# Antibody side chains against a DUF4920 protein

The target is the DUF4920 domain-containing protein from Aliidiomarina: MRTSLITTLLFALTVFVTSAQANNSNGLSFGETIPNIETTSLETFFENPESYIGKNILIEGVVTNSCERMGCWMSLKTTADHELFRIKVNDGEMVFPIAARGKTAWAYGAIETVELAPEEGSENPRTLFQLRPTGVRVAGE

The starting Fv, with heavy (HC) and light (LC) chains each numbered sequentially: VH: QVQLVQSGAEVKKPGASVKVSCKASGYTFTNNLIHWVRQAPGQRPEWMGWINIVFDMTKYSQKFQDRVNLTRDTSASTVFMELINLRFEDTAIYYCIRGFRRFPWGQGTLVTVSS VL: EIVLTQSPLSLPVTLGQPASISCRSSQDLVNDDGEDVLNWFQQRPGQSPRRLIYKGSERDSGVPDRFSGSGSGTDFTLRISRVEAEDIGVYYCMQLRHFPLTFGQGTRLEIK

Computed backbone of the complex, before any changes:
Amino acid sequence: MRTSLITTLLFALTVFVTSAQANNSNGLSFGETIPNIETTSLETFFENPESYIGKNILIEGVVTNSCERMGCWMSLKTTADHELFRIKVNDGEMVFPIAARGKTAWAYGAIETVELAPEEGSENPRTLFQLRPTGVRVAGE
Amino acid sequence: QVQLVQSGAEVKKPGASVKVSCKASGYTFTNNLIHWVRQAPGQRPEWMGWINIVFDMTKYSQKFQDRVNLTRDTSASTVFMELINLRFEDTAIYYCIRGFRRFPWGQGTLVTVSS
Amino acid sequence: EIVLTQSPLSLPVTLGQPASISCRSSQDLVNDDGEDVLNWFQQRPGQSPRRLIYKGSERDSGVPDRFSGSGSGTDFTLRISRVEAEDIGVYYCMQLRHFPLTFGQGTRLEIK
């Protein structure tokens, strides 16, 4: 009975934290309204990323960088250096502000891949996964 | 579907200013770029600049940067283009364009500069 | 500033025949992601422009499949496989790779 109450409370707190934030109206929003569906974490995504190609999903992640000249993309924090993920819009659609860096973002859209040239001093090609969104939200804090 | 509805035609004298409004109808205005383009009679369209919800993200064509001011009113879902020190060659149709999906254009606002 | 040079400037065609419009850019329009940042617009008489093609070759939703875009880098082509009466108007290319954003001179498509 006592163990059940503690477990229920922790479970309720965990569920509340993981699902509530995608449609918070206090942040910046771009494009169309994000559907009220469950998020896919980057950890889950990178367990089998090819299975998501061409599918619409709702990704949640922390913004690490953005395109400074045109602002047409934001990269998201991943757990491994070879895991590359970004939110990418077409040129002339959005300019993602530098102030978004470090904040949580949500993006709904289709997954695609881009083959990147190896970094200078490396011979290894890199695969960049990107989400082409219909809607993006960035937390306001 | 988002539609952009612009304010009506204006007749101005040289040296005056004009402020054209562009309102998004059907949806809450988001942070997508709004471009401003003008088209003088028989001429190619000419890009003037863009604005988003954060004013520090405004970009102007160098040709217009001393005379154009792009602003917004989020509560009214409206963007404004102001052009000062009007000249005869500023006679054109002025368009707003939402930078999303099919890049929809507003219906245009004819500004005529005549003495 | 990027100059876009369209040819021809005037294009008379027979209904049902193909048409091709060229746009040449003074600089490369490929962005850092390998995408060609070039749009094609159609402006019918008395109307606002409508986008047909983006990223050099991608057709917008609702645009008939008789319209296609091809080319890359500095040379781009808009093709209409079979011209219909509603295709009369002026066609513009537009680049969004470099500031200021610029348009071509236009190609006036007319029925012979």
């Amino acid at each position: 009975m006592r163990t059940s109450l503690i477990t229920t409370l922790l479970f309720a707190l965990t569920v509340f934290v993981t699902s509530a934030q995608a449609n918070n109206s206090n942040g910046l929003s771009f494009g169309e309204t994000i559907p009220n569906i469950e998020t896919t974490s980057l950890e889950t995504f990178f367990e089998n990323p090819e299975s998501y190609i061409g599918k619409n999903i709702l990704i949640e992640g922390v913004v690490t960088n953005s395109c400074e000249r045109m602002g047409c993309w934001m990269s998201l924090k991943t757990t491994a250096d070879h895991e590359l993920f970004r939110i990418k819009v077409n040129d002339g659609e959005m300019v993602f502000p530098i102030a978004a860096r470090g904040k949580t973002a949500w993006a709904y859209g289709a997954i695609e891949t881009v083959e990147l040239a190896p970094e200078e001093g490396s011979e290894n090609p890199r695969t960049l996964f990107q989400l082409r969104p219909t809607g993006v939200r960035v937390a306001g804090e | 579907q988002v539609q952009l509805v612009q304010s009506g035609a204006e007749v101005k004298k040289p040296g005056a200013s004009v402020k054209v409004s562009c309102k998004a109808s059907g949806y809450t205005f988001t942070n997508n770029l709004i471009h401003w383009v003008r088209q003088a009679p028989g001429q190619r369209p000419e890009w003037m600049g863009w604005i988003n919800i954060v004013f520090d993200m405004t970009k102007y064509s160098q040709k217009f940067q001393d005379r154009v001011n792009l602003t917004r009113d989020t509560s009214a879902s409206t963007v404004f283009m102001e052009l000062i020190n009007l000249r005869f060659e500023d006679t054109a149709i002025y368009y707003c364009i939402r930078g999303f999906r099919r890049f929809p254009w507003g219906q245009g606002t004819l500004v005529t500069v005549s003495s | 500033e990027i100059v876009l040079t369209q040819s021809p400037l005037s294009l008379p065609v027979t209904l049902g025949q193909p048409a091709s419009i060229s746009c040449r850019s003074s600089q490369d329009l490929v962005n850092d992601d390998g995408e060609d940042v070039l749009n094609w617009f159609q402006q019918r008489p008395g109307q606002s422009p409508r986008r047909l093609i983006y990223k050099g070759s991608e057709r917008d939703s609702g645009v008939p499949d008789r319209f296609s875009g091809s080319g890359s880098g500095t040379d781009f082509t808009l093709r209409i496989s079979r011209v219909e009466a509603e295709d009369i108007g002026v066609y513009y290319c537009m680049q969004l790779r470099h500031f200021p954003l610029t348009f071509g001179q236009g190609t006036r498509l007319e029925i012979k």

Every structure and binding effect here is a computational prediction, not a measurement.

## The light-chain loops

The first candidate, HC M57V with LC E35D, V37H and L96N, is predicted to lower affinity greatly. Originally, LC E35 forms a salt bridge with target R132, LC V37 and L96 meet target D91, and HC M57 covers target V95. No reliable pose emerges to explain the loss, and the starting design remains the template.

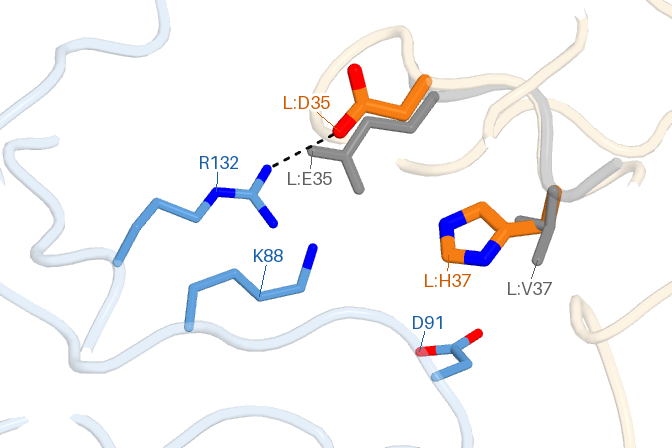
LC E35D and V37H near target K88, D91 and R132, with old side chains gray, new ones orange and target residues blue. Each close-up shows one of several predicted models, with close polar atoms joined by dashes; the text follows the consensus of the predictions, so the two can differ.

Carrying HC N32F with LC D32E, D33I and F99Y, the binder is predicted to bind better. LC D32 only grazes target R69, but the longer glutamate hydrogen-bonds to target W73 and takes over LC D33's salt bridges to target R86 and K88. LC I33 now rests against target K88 and V114, plausibly adding nonpolar contact without sacrificing charge pairing. HC F32 trades a hydrogen bond to target G31 for packing, and LC Y99 keeps target M70. The replacements share the credit, and all enter the template.

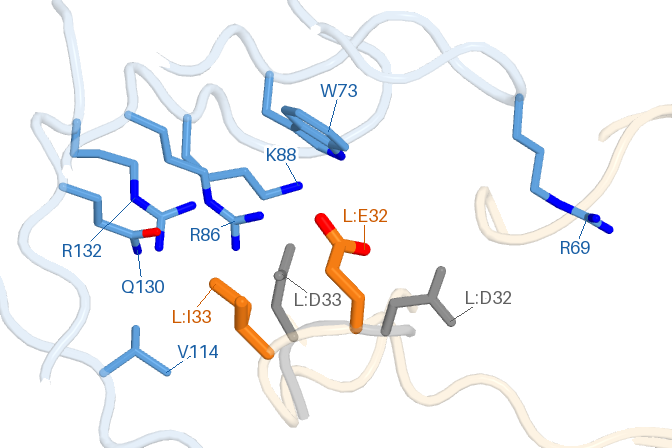
LC D33I and D32E near target W73, R86, K88 and V114.

With LC E32D included, predicted binding tracks the template closely. Aspartate keeps the bridge to target R86 but loses target W73 and K88, suggesting those contacts are dispensable. The template retains glutamate.

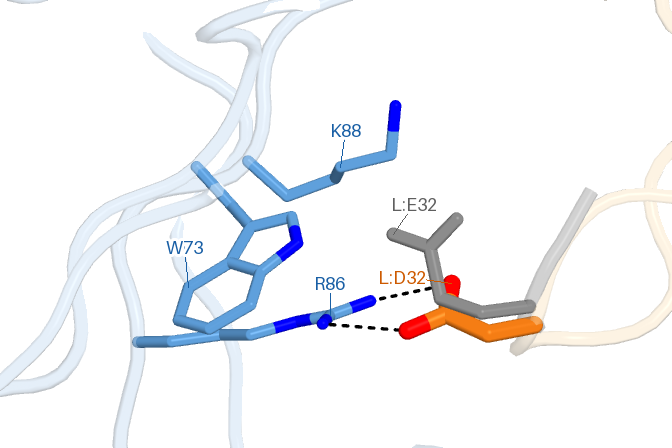
LC E32D beside target W73, R86 and K88.

The candidate with LC N31P, I33L and L101I is modelled as strongly affinity-lowering. Proline cannot donate the hydrogen bond LC N31 makes to target D91, and may also constrain the loop. LC L33 exchanges target V114 for a backbone bond to target Q130, while LC I101 loses a faint touch on target M70.

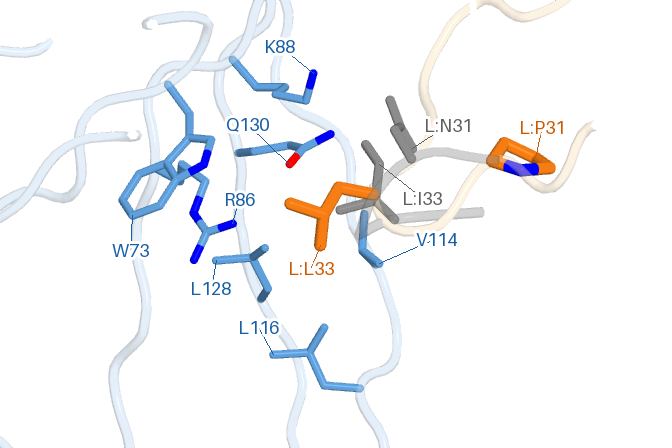
LC I33L and N31P near target K88, V114 and Q130.

## Around target V95 and M70

Carrying HC W50F, F55W and G99H with LC K55E, the binder is expected to bind far worse. In the template, HC W50 covers target V95, and HC F55 lies against target L28, F30 and P97. Reversing LC K55's charge near target R132 looks helpful, but resizing these rings or adding bulk at HC G99 could outweigh it. Without a dependable pose, the cause stays open.

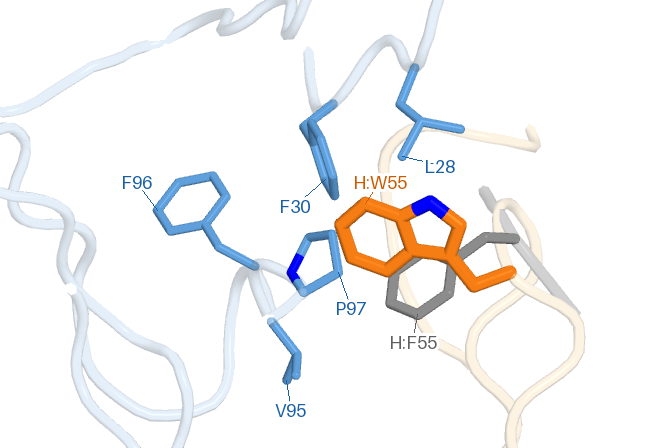
HC F55W, overlaid on the template's pose, near target L28, F30 and P97.

With HC T28V and LC N31D, Y99R and L101F included, the binder is predicted to underperform. LC D31 puts a negative charge beside target D91 where a hydrogen bond used to be, a likely penalty. LC R99 leaves target M70 for the backbone of target R69, LC F101 picks up target M70, and HC V28 remains peripheral.

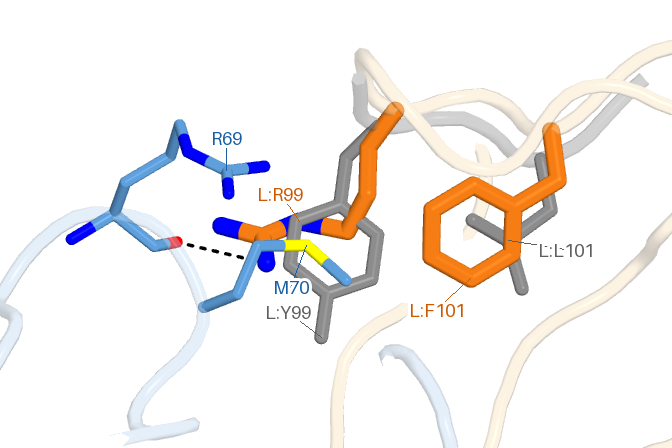
LC Y99R and L101F beside target R69 and M70.

## The heavy-chain loops and their neighbors

HC F103Y alone is computed to be strongly affinity-lowering. Phenylalanine leans on target E93, whereas tyrosine hydrogen-bonds to the backbone of target G92; HC V54 also loses target F30. A new hydrogen bond need not help: accommodating the hydroxyl may cost more than it returns.

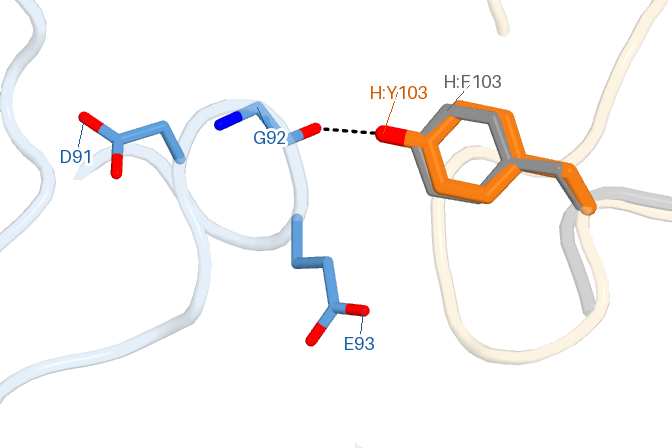
HC F103Y beside target D91, G92 and E93.

Carrying HC N31P and V54T with LC R97Q, the binder has far weaker predicted binding. Proline, which lacks a backbone NH, loses HC N31's hydrogen bonds to target G31. The more polar HC T54 gives up target L28 and F30. These losses probably outweigh removing LC R97's like charge near target R69.

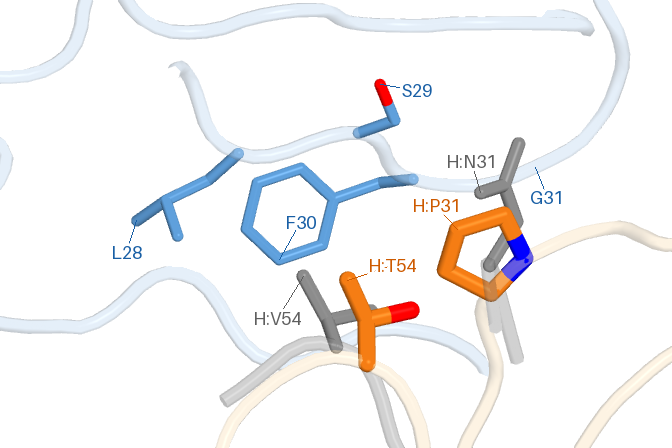
HC N31P and V54T along target L28, S29, F30 and G31.

With HC F55I and R101P plus LC E32D and Y99F, predicted binding falls far below the template's. HC P101 loses the backbone hydrogen bond to target E93, HC I55 loses target F30, and the pose shifts. LC F99 keeps target M70 and LC E32D is neutral alone, so suspicion falls on the HC replacements.

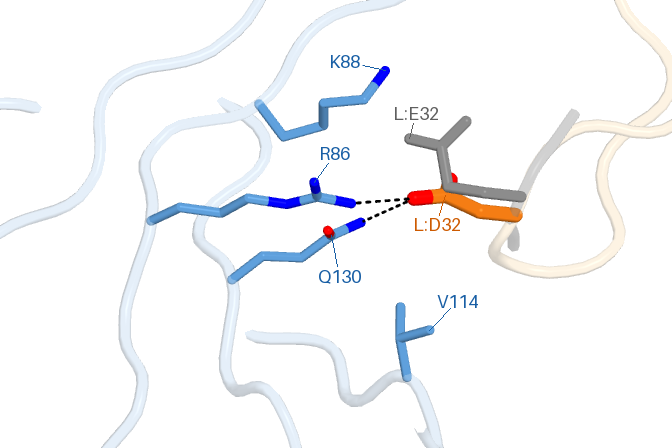
LC E32D near target R86, V114 and Q130, with the old binder overlaid on the new pose.

The candidate combining HC G99M, R101G and F103W is modelled as affinity-lowering. Both the backbone bond from HC 101 and the packing from HC 103 to target E93 disappear, while HC M99 adds little contact. Glycine may loosen the loop, and tryptophan may be too large.

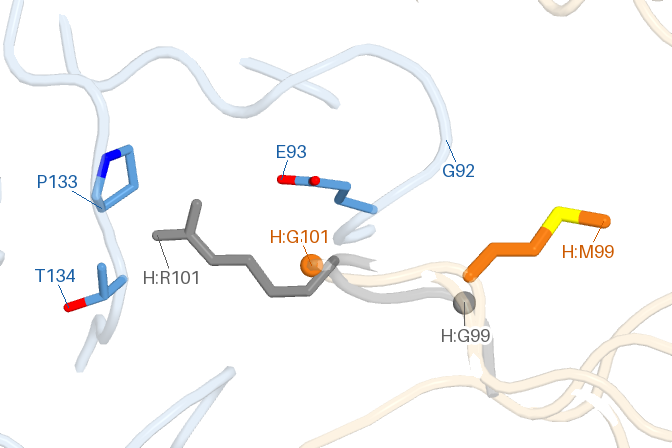
HC R101G and G99M near target G92, E93 and T134.

Carrying HC F32Y, G99Y, F100H and R101Y, the binder is predicted to bind far worse. The template's HC F32 covers target G31, and HC F100 nestles among target E32, E93, M94 and T134. More polar rings might suit these sites poorly, but the new pose is too uncertain to tell.

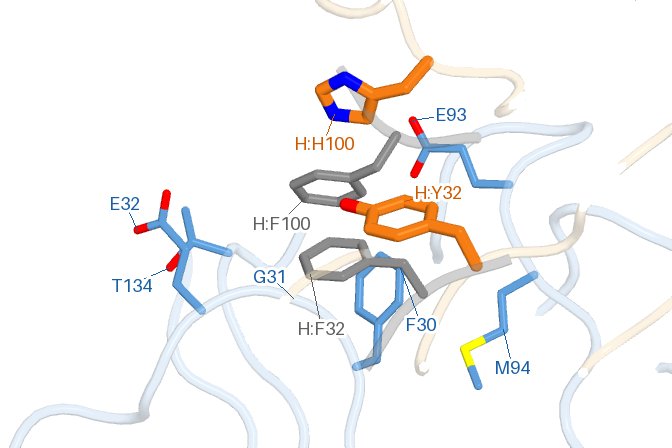
HC F100H and F32Y near target G31, E93, M94 and T134.

With HC R101S and LC N31D, Y99M and L101A included, the binder is expected to underperform badly, and cannot be placed reliably. Aspartate again replaces the hydrogen-bond partner of target D91, while side chains facing target M70 shrink and the residue bonded to target E93 changes. Any of these could contribute.

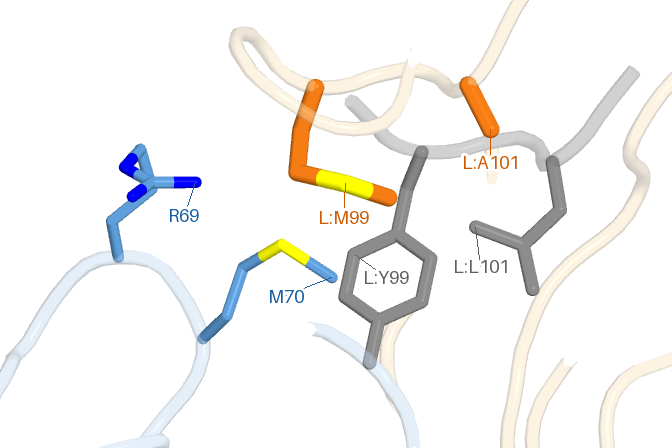
LC Y99M and L101A beside target R69 and M70.

## The target's D91 loop and L28 patch

The candidate with HC N52L and F103I plus LC V37Y is predicted to enhance affinity. LC Y37 keeps valine's contact with target D91, reaches target N90 and hydrogen-bonds to target K88. HC L52 replaces a hydrogen bond to target V95's backbone with packing, and HC I103 retains target E93. HC F100 also gains a backbone bond to target E93. A closer fit around this loop may explain the gain, though no replacement is isolated. All join the template.

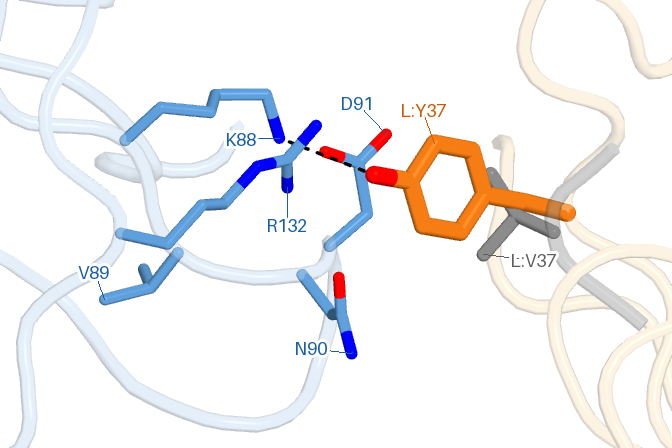
LC V37Y beside target K88, N90 and D91.

Carrying HC F55L, the binder is expected to bind better than this new template. Leucine keeps target L28 and P97 while dropping target A99. The contacts alone do not explain the gain, though a smaller hydrophobe may fit more easily. The replacement is kept.

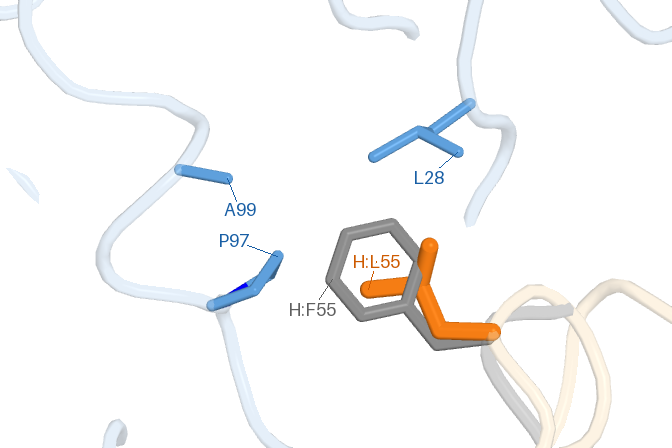
HC F55L beside target L28, P97 and A99.

## The whole interface

The best design combines HC N32F, N52L, F55L and F103I with LC D32E, D33I, V37Y and F99Y, and is predicted to bind far better than the start: VH: QVQLVQSGAEVKKPGASVKVSCKASGYTFTNFLIHWVRQAPGQRPEWMGWILIVLDMTKYSQKFQDRVNLTRDTSASTVFMELINLRFEDTAIYYCIRGFRRIPWGQGTLVTVSS VL: EIVLTQSPLSLPVTLGQPASISCRSSQDLVNEIGEDYLNWFQQRPGQSPRRLIYKGSERDSGVPDRFSGSGSGTDFTLRISRVEAEDIGVYYCMQLRHYPLTFGQGTRLEIK

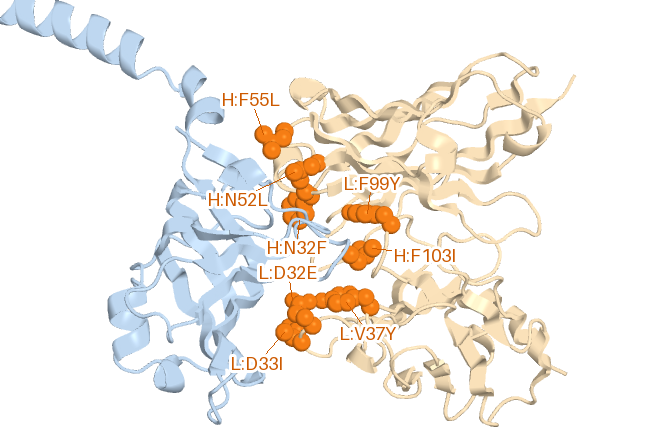
The final complex, target pale blue and binder pale orange, with changed side chains as orange spheres.

The predictions favor hydrophobic HC side chains over target L28, F30, V95 and P97: tryptophan at 50, valine at 54, and leucines at 33, 52 and 55. They favor preserving backbone bonds from HC N31 to target G31 and from HC F100 and R101 to target E93, with phenylalanine at HC 32 and a modest nonpolar residue at HC 103.

On the LC, they favor acids at 32 and 35 facing target R86 and R132, isoleucine at 33 against target V114, and tyrosines at 37 and 99 against target D91 and M70.

The clearest thing to avoid is tyrosine at HC 103. Evidence from combined replacements also argues against proline at hydrogen-bonding positions, an acid at LC 31, and bulk at HC 99.